# Side-chain swaps in a minibinder for a START-like domain protein

The target is a START-like domain-containing protein from Cytophagales.

Target sequence: MSKFEYNAEYEIRAAVKMVYPYIASPQGLEEWFADRVEVLNEKFLNIHWDNEQHMTKIVSQRNNSMIRFQFVESMDEAKTKAQKKDNNFLELKLNYSELTDTTYLLITDYSEMNDEEVLKELWDGLVETLREKLGA

Starting binder sequence: MESRFKREIYRLVRLWYRFGSPPSEEDAELIRAALSAARSGSEEDQERLLAELRRVMRRARRERAARR

Here is the predicted structure of the unmutated complex.
């Protein structure tokens, strides 16, 4: 089973505390990343794209710093397979430069997709929307 | 007002790469054309390419299910 890691970095001209809700809350993600985000419980979200539901588990989170989502088929899969096999996740991380009052969004995207050109165009477009929502 | 076709194109492509097989060369060309239309194309082109992208996505989803 092939894994492919895609990494990207974007400058966001907004304070970390303003950016973090957009990457780590249902309401924030709905502004740029997803059509709708439904909370199932403390650790599980349903992310909706094009009328399809995709279950994710929040596997790691540090306030104002990072969040990592793992995409799973079911809660049963999340309990057993996610611990053994960490091959479909998305990590969003924020680094702040005190010199320029500038936040950097770092994306680590593990999946079975290996077309970097497509991924770059996709993330460029998504982050452009994020910047618009932030007024940055 | 931002085009709803643009937003849907981006999200469909992400859905494909997250859950689909790597695209064939023809499918990759369609994806790139759809992304190009999302960035700088007309709404008519966006709508047309979105419809084509949906057809390809359904096929890719069926192929993934069949490999299980």
């Amino acid at each position: 089973m092939s894994k492919f890691e895609y990494n990207a970095e974007y400058e966001i001209r907004a304070a970390v505390k303003m950016v973090y809700p957009y990457i780590a809350s249902p309401q924030g993600l709905e502004e740029w990343f997803a059509d709708r985000v439904e909370v199932l419980n403390e650790k599980f979200l349903n992310i909706h794209w094009d009328n399809e539901q995709h279950m994710t588990k929040i596997v790691s989170q540090r306030n104002n710093s990072m969040i990592r989502f793992q995409f799973v088929e079911s809660m049963d899969e999340a309990k057993t397979k996610a611990q053994k096999k960490d091959n479909n996740f998305l990590e969003l991380k924020l680094n702040y430069s005190e010199l320029t009052d500038t936040t950097y969004l770092l994306i680590t995207d593990y999946s079975e997709m290996n077309d970097e050109e497509v991924l770059k165009e996709l993330w460029d477009g998504l982050v452009e929307t994020l910047r618009e929502k932030l007024g940055a | 007002m931002e085009s709803r076709f643009k937003r849907e194109i981006y999200r469909l492509v992400r859905l494909w790469y997250r859950f689909g097989s790597p695209p064939s060369e023809e499918d990759a060309e369609l994806i790139r054309a759809a992304l190009s239309a999302a960035r700088s194309g007309s709404e008519e082109d966006q709508e047309r390419l979105l419809a084509e992208l949906r057809r390809v996505m359904r096929r890719a989803r069926r192929e993934r299910a069949a490999r299980r």

Nothing here is measured experimentally: all structures and binding effects are computational predictions.

## Mutant 1: E2→P/R32→Y/R39→K

Should E2→P/R32→Y/R39→K be adopted, the target is predicted to be held more weakly. In the starting binder, loop residue E2 hydrogen-bonds to target T129. On helix 2, R32 grazes target D115, E117 and V118, and R39 forms a salt bridge with target E121. The mutant cannot be placed reliably, and no single swap can be blamed. The starting sequence remains the working design.

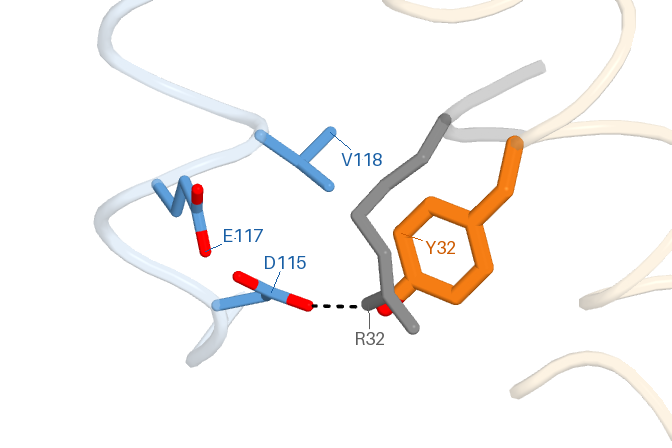
R32→Y near target D115, E117 and V118, with the old side chain gray, the new one orange and target residues blue. Dashes in these pictures mark polar contacts in a single prediction; some don't hold up in repeat predictions, and the text doesn't count them.

## Mutant 2: Y10→R

In this model, Y10→R appears to leave the binder worse at binding the target. Y10, on binder helix 1, lies against L122 and G125 of a target helix. Glycine has no side chain, leaving room that a flat ring may cover well. Arginine's contacts are unknown because the mutant's pose is uncertain. Y10 stays.

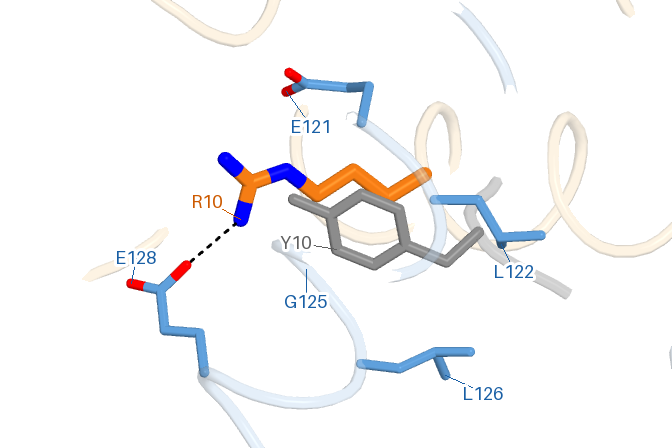
Y10→R with target E121, L122, G125, L126 and E128.

## Mutant 3: F19→Y/R32→E/L35→I

For F19→Y/R32→E/L35→I, the predicted effect on binding is unfavorable. Binder F19, on helix 1, sits among target W49, H54 and F71, while L35, on helix 2, meets target V118 and E121. Glutamate at binder position 32 could be repelled by target D115 and E117, but with simultaneous swaps and no dependable pose, that is conjecture. None is kept.

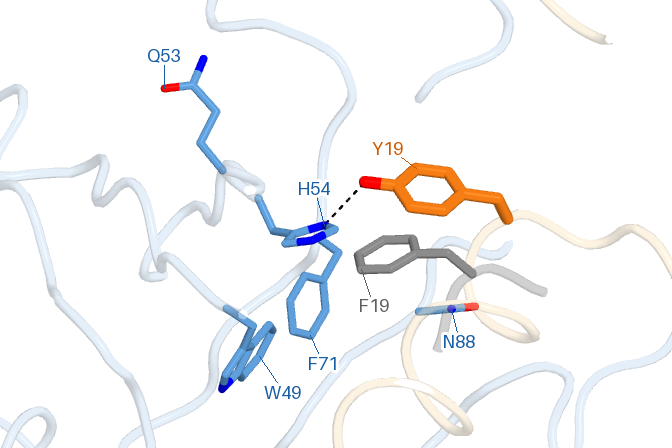
F19→Y with target W49, Q53, H54, F71 and N88.

## Mutant 4: R14→F

R14→F is predicted to be strongly favorable for binding. On binder helix 1, R14 reaches among target F33, W49, L122 and W123 and forms a salt bridge with D109. Phenylalanine keeps those hydrophobic neighbors and gives up the bridge. Binder R7 also gains contact with target T129, and binder R18 with target S111.

Burying a charge means stripping away its water, a cost that a salt bridge does not always repay. A nonpolar ring probably suits this largely aromatic pocket better. F14 enters the working design.

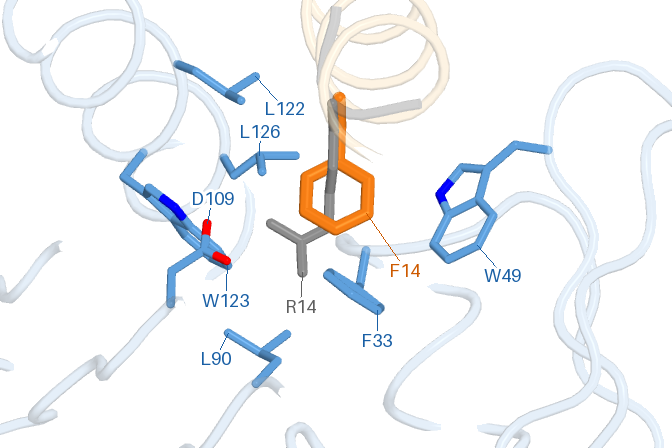
R14→F with target F33, W49, D109, L122 and W123.

## Mutant 5: E8→R

E8→R is expected to make the binder bind the target no differently. Neither side chain makes a lasting target contact from this helix 1 position. Other contacts adjust, including a new salt bridge from binder K6 to target E132, without a net benefit. E8 stays.

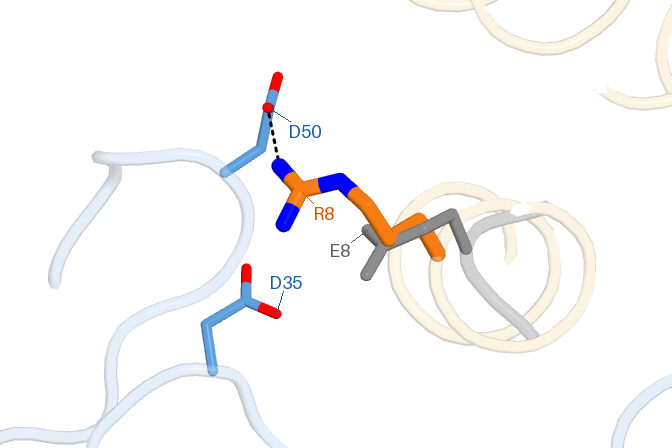
E8→R near target D35 and D50.

## Mutant 6: Y10→F/L12→F/R61→H

Under the Y10→F/L12→F/R61→H variant, interaction with the target is predicted to be strongly disfavored. In the working design, Y10 covers target L122, G125 and L126, L12 touches target D50, and R61 on helix 3 forms salt bridges with target D50 and E52. The swaps remove a hydroxyl, add bulk and replace a positive charge with a mostly neutral ring. No trustworthy pose emerges to show which matters, and all are dropped.

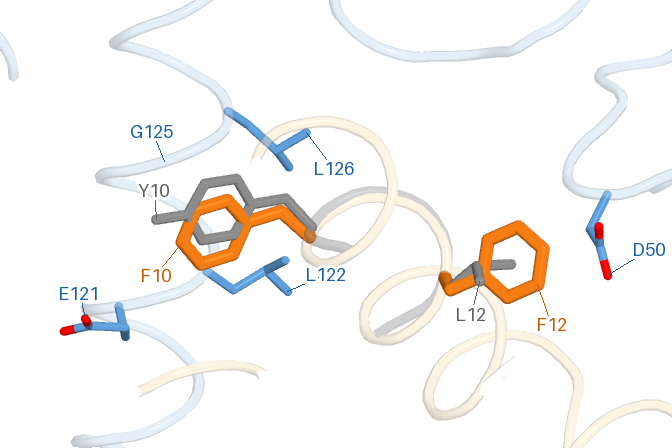
Y10→F and L12→F, laid onto the earlier design's pose, with target D50, E121, L122, G125 and L126.

## Mutant 7: F19→Y

Should F19→Y be adopted alone, the target is expected to be held more weakly. Tyrosine keeps phenylalanine's contacts with target H54 and F71 and adds a hydrogen bond to the target's M55 backbone, but loses W49. Accommodating the hydroxyl may draw the ring away from the tryptophan, at a cost the new bond does not cover. F19 is retained.

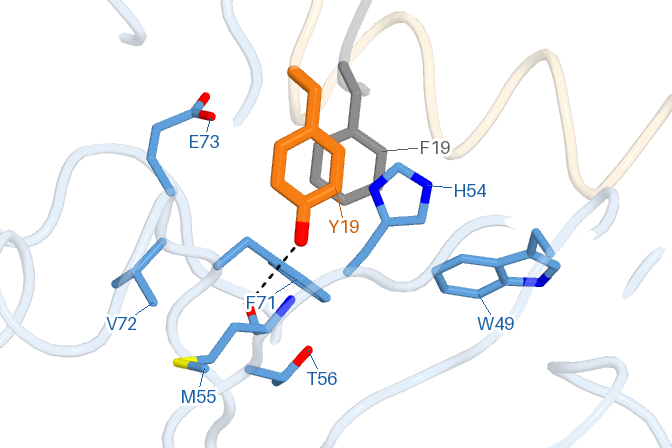
F19→Y with target W49, H54, M55 and F71.

## Mutant 8: Y10→K

In this model, Y10→K appears to leave the binder much worse at binding the target. A slender, flexible lysine may replace tyrosine's broad contact with target L122, G125 and L126 poorly in this design. The mutant's placement is too uncertain to confirm that, and the swap is discarded.

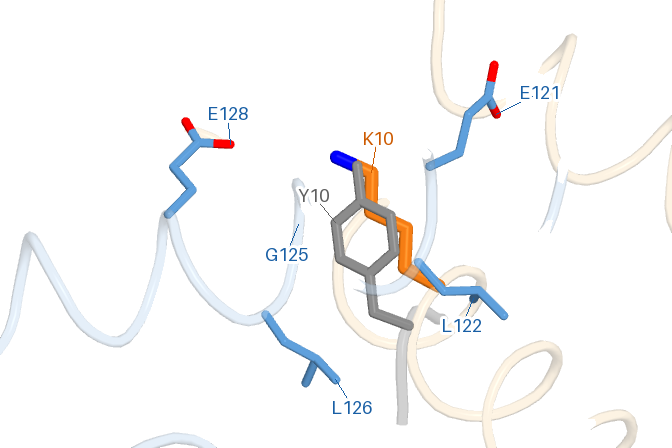
Y10→K with target E121, L122, G125, L126 and E128.

## Mutant 9: R18→F/S21→G/P22→M

For R18→F/S21→G/P22→M, the computed effect on binding is favorable. R18, on binder helix 1, touches target F71 and S111, hydrogen-bonds to N88 and the F89 backbone, and forms a salt bridge with D109. Phenylalanine loses the bridge but lies against all these residues, and its backbone hydrogen-bonds to N88.

In the binder's following loop, S21 and P22 have no stable target contacts, whereas G21 brushes target E112 and M113, and M22 rests against M113. Added nonpolar contact may explain the gain, though the credit cannot be divided. All three swaps join the working design.

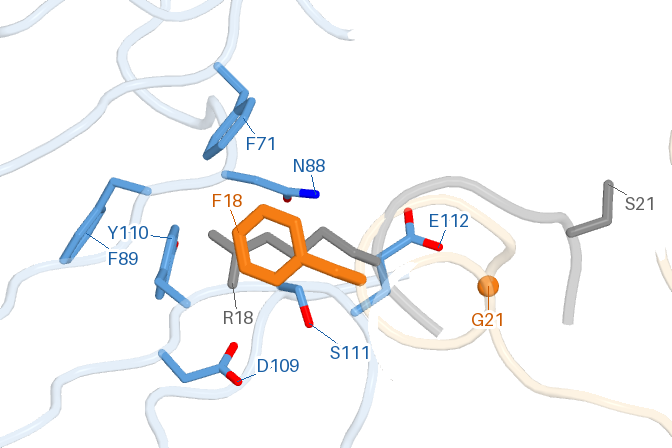
R18→F and S21→G with target F71, N88, F89, D109, S111 and E112.

## Mutant 10: Y10→R

Y10→R, now made alongside F14 and the mutant 9 swaps, is predicted to be strongly unfavorable for binding. It again removes the ring covering target L122, G125 and L126, and again no reliable pose results. The gains so far do not seem to offset this swap, so Y10 stays.

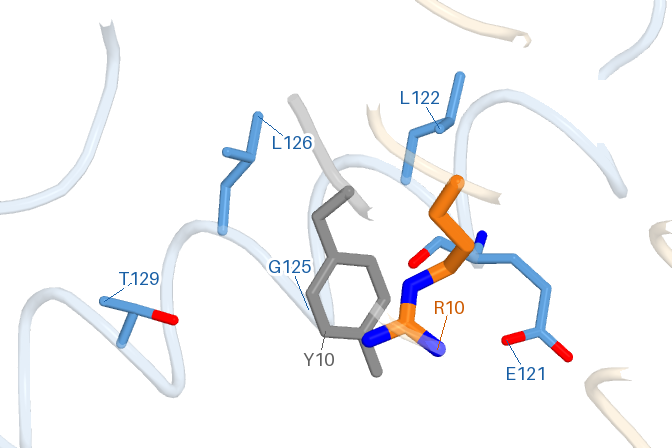
Y10→R with target E121, L122, G125, L126 and T129.

## Mutant 11: E2→Y/Y10→E/F18→Q

E2→Y/Y10→E/F18→Q is expected to make the binder bind the target much worse. Binder E2 has no persistent contact by now, but Y10 lies on the target helix and F18 against target F71 and its neighbors. Both rings give way to polar side chains, and the complex cannot be modelled with confidence. Earlier results make position 10 a suspect, without isolating it. The working design is unchanged.

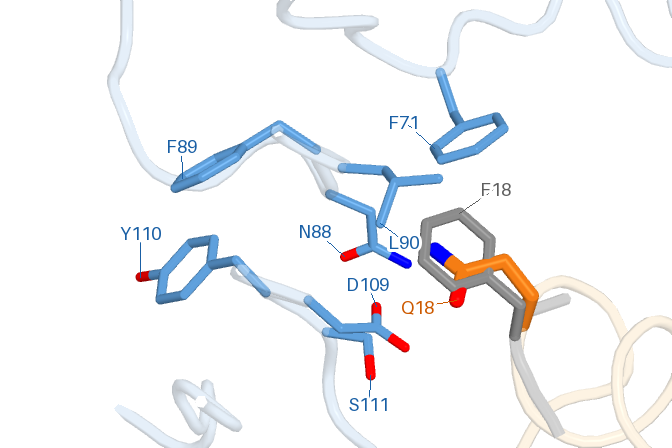
F18→Q with target F71, N88, F89, D109 and S111.

## Mutant 12: R7→L/R11→K/F18→Q

Under the R7→L/R11→K/F18→Q variant, interaction with the target is predicted to be favored. All three swaps lie on binder helix 1. R7 touches target T129 but sits near the like charge of K133; leucine keeps T129, removes that charge and reaches W32. K11 preserves R11's contacts with target F33, A34 and W49 and its salt bridge with D35, losing a hydrogen bond to the E30 backbone.

Q18 covers less of the target than F18, but keeps F71 and the backbone bond to N88, and adds hydrogen bonds to N88 and D109. An amide plausibly suits this partly polar site. The swaps are carried forward together, their separate contributions unknown. Glutamine at 18 is evidently not enough in itself to explain mutant 11.

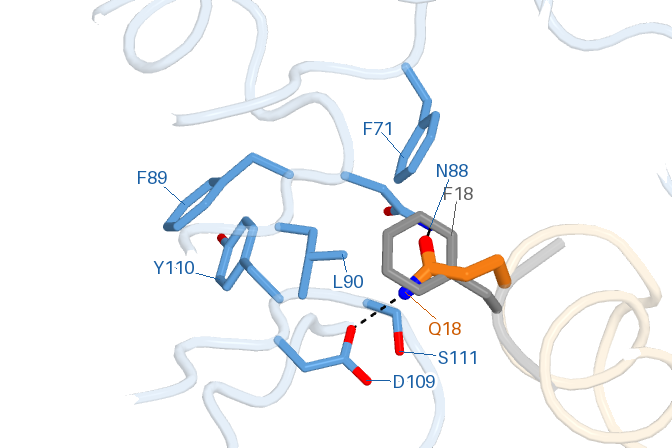
F18→Q with target F71, N88, F89, D109 and S111.

## Mutant 13: A28→L

Should A28→L be adopted, the target is predicted to be held more tightly. Alanine, on binder helix 2, makes no regular target contact, while leucine just reaches target M113 and V118. Binder F14 also gains target F71, and binder Y17 gives up V118 while gaining contact and a hydrogen bond with D109. Since leucine's own contact is light, the benefit may come partly from settling its neighbors. L28 joins the working design.

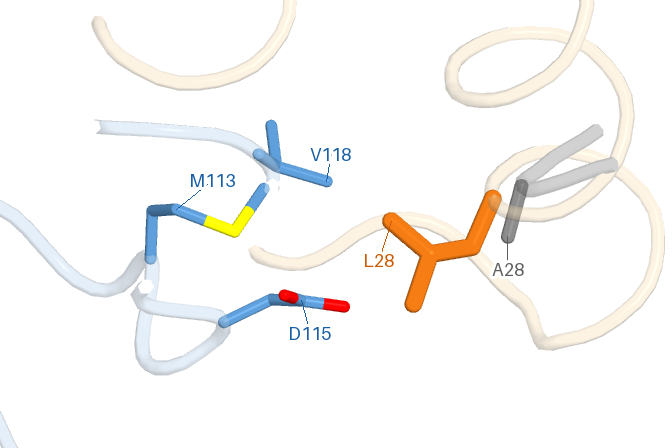
A28→L with target M113, D115 and V118.

## Mutant 14: Y10→T

In this model, Y10→T appears to leave the binder much worse at binding the target. Threonine only skims target L122 and L126 and no longer covers G125, suggesting it is too short to span this patch. Binder L7 also loses target W32, and binder R61 its salt bridge with target D50. The swap is not kept.

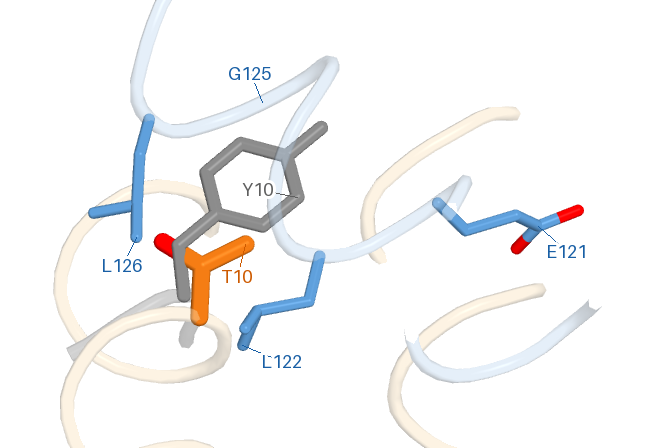
Y10→T with target E121, L122, G125 and L126.

## Mutant 15: E52→D

For E52→D in the binder, the prediction is essentially no effect on binding. This helix 3 residue has no sustained target contact as either glutamate or aspartate, so shortening it leaves the interface alone. Binder E52 stays.

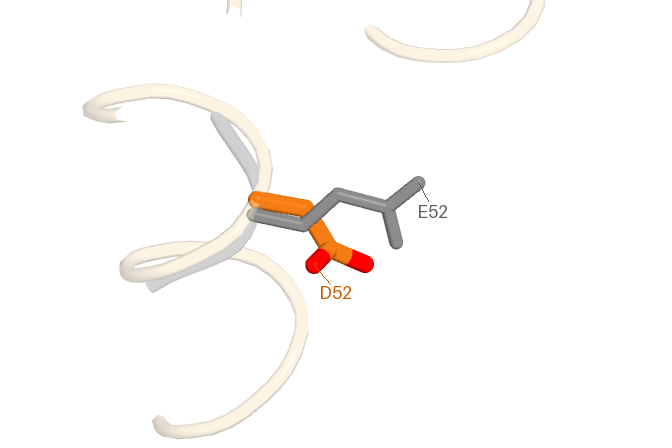
Binder E52→D, with no target residue close enough to be drawn.

## Mutant 16: S3→P/Y10→R/L15→A

S3→P/Y10→R/L15→A is predicted to be roughly neutral for binding. Binder loop position 3 stays clear of the target. On helix 1, A15 keeps L15's contact with target W49 but loses H54. R10 now lies along target L122, G125 and L126, as tyrosine does, and adds a salt bridge with E128.

Arginine's long chain and flat tip can apparently stand in for the ring here. The contacts do not explain the contrast with mutants 2 and 10; either the intervening or the accompanying swaps could matter. With no clear gain, the working design stands.

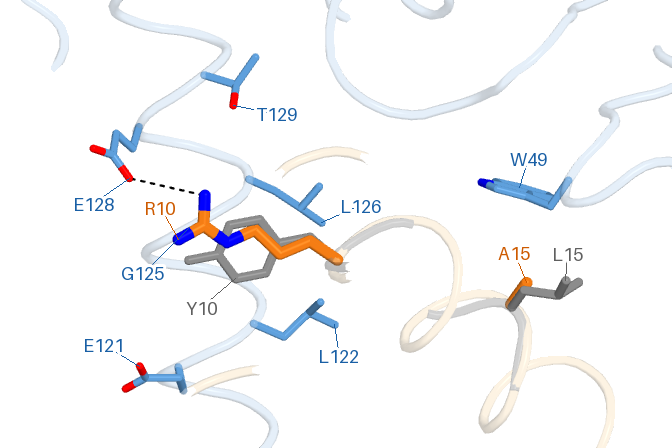
Y10→R and L15→A with target W49, L122, G125, L126 and E128.

## Mutant 17: S3→P/L15→A/R67→A

S3→P/L15→A/R67→A is expected to make the binder bind the target no differently. Binder position 3 and helix 3 position 67 have no stable target contacts before or after. A15 again keeps target W49 and loses H54. With Y10 in place the result matches mutant 16, suggesting that R10 is not hiding a large cost of L15→A there. Nothing is carried forward.

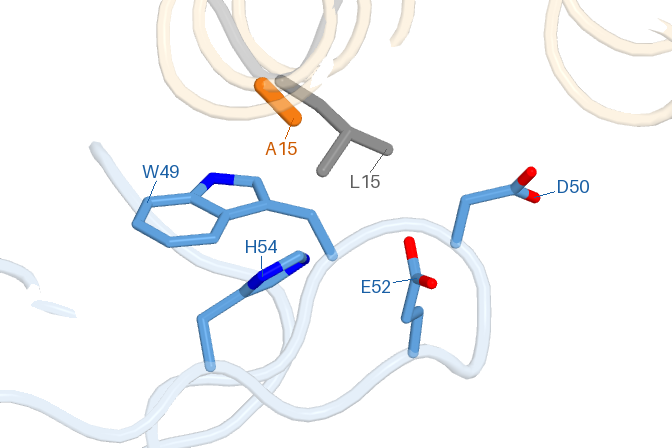
L15→A with target W49, D50, E52 and H54.

## Mutant 18: V13→K

Under the V13→K variant, interaction with the target is predicted to be strongly disfavored. V13, on binder helix 1, rests against target L122. Lysine instead touches L119 and forms a salt bridge with D109, and the whole binder shifts. Its L7, Y10 and L12 lose target W32, L122 and D50, respectively. The long, charged side chain seems to reach a partner at the expense of the surrounding fit. V13 stays.

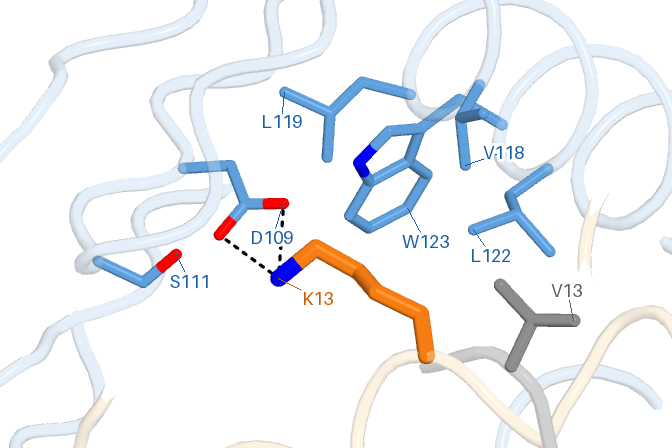
V13→K with target D109, V118, L119, L122 and W123.

## Mutant 19: Y10→R/L15→A/R61→A

Should Y10→R/L15→A/R61→A be adopted, the target is predicted to be held about equally tightly. Binder R10 again covers target L122, G125 and L126 and pairs with E128, while A15 touches W49 but not H54. A61 gives up arginine's salt bridges with target D50 and E52, which appear dispensable in this setting, perhaps because exposed ion pairs compete with water. The swaps are not adopted.

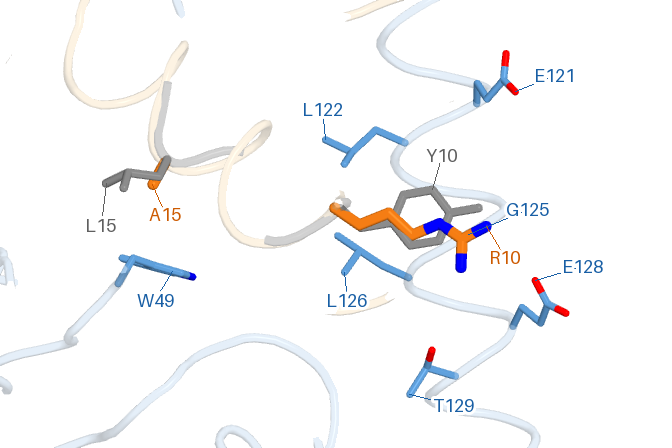
Y10→R and L15→A with target W49, L122, G125, L126 and E128.

## The resulting design

The best design overall is mutant 13, carrying R7→L/R11→K/R14→F/R18→Q/S21→G/P22→M/A28→L. It is predicted to bind far better than the starting design, and its interface is modelled with confidence.

Final binder sequence: MESRFKLEIYKLVFLWYQFGGMPSEEDLELIRAALSAARSGSEEDQERLLAELRRVMRRARRERAARR

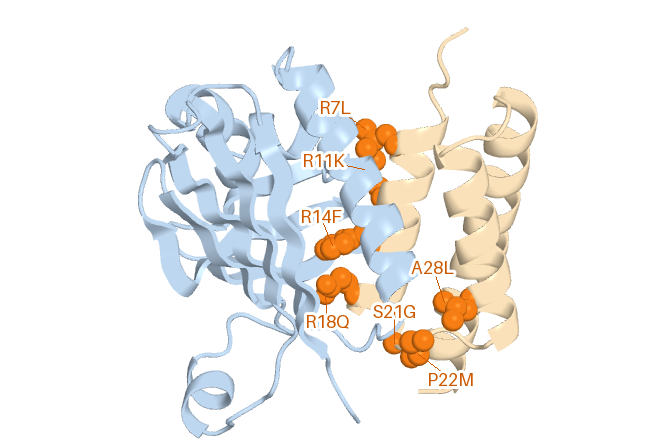
The whole final complex, with the target pale blue, the binder pale orange and side chains that differ from the start as orange spheres.

## What the target wants from a binder

The predictions favor an interface carried by binder helix 1, with a nonpolar center. The clearest preference is phenylalanine over arginine at position 14, among target F33, W49, F71, L122 and W123. Beside it, they favor a compact valine at 13 and phenylalanine over tyrosine at 19. Position 10 appears to need a side chain broad enough to cover target L122, G125 and L126. Tyrosine is the dependable choice; arginine matches it only in later designs that also carry A15.

Around this center, the favored design places polar groups by polar partners: binder K11 with target D35, Y17 with D109, and Q18 with N88 and D109. It extends nonpolar contact through binder L7 at target W32, M22 at M113, and L28 at M113 and V118. Of these residues, only L28 is supported by a single swap. Binder positions 3, 8, 15, 52, 61 and 67 tolerate at least one alternative with little predicted effect.

The predictions argue against charge at binder positions 13 and 14, against lysine or threonine at 10, and against gaining a salt bridge or hydrogen bond at the expense of close hydrophobic packing.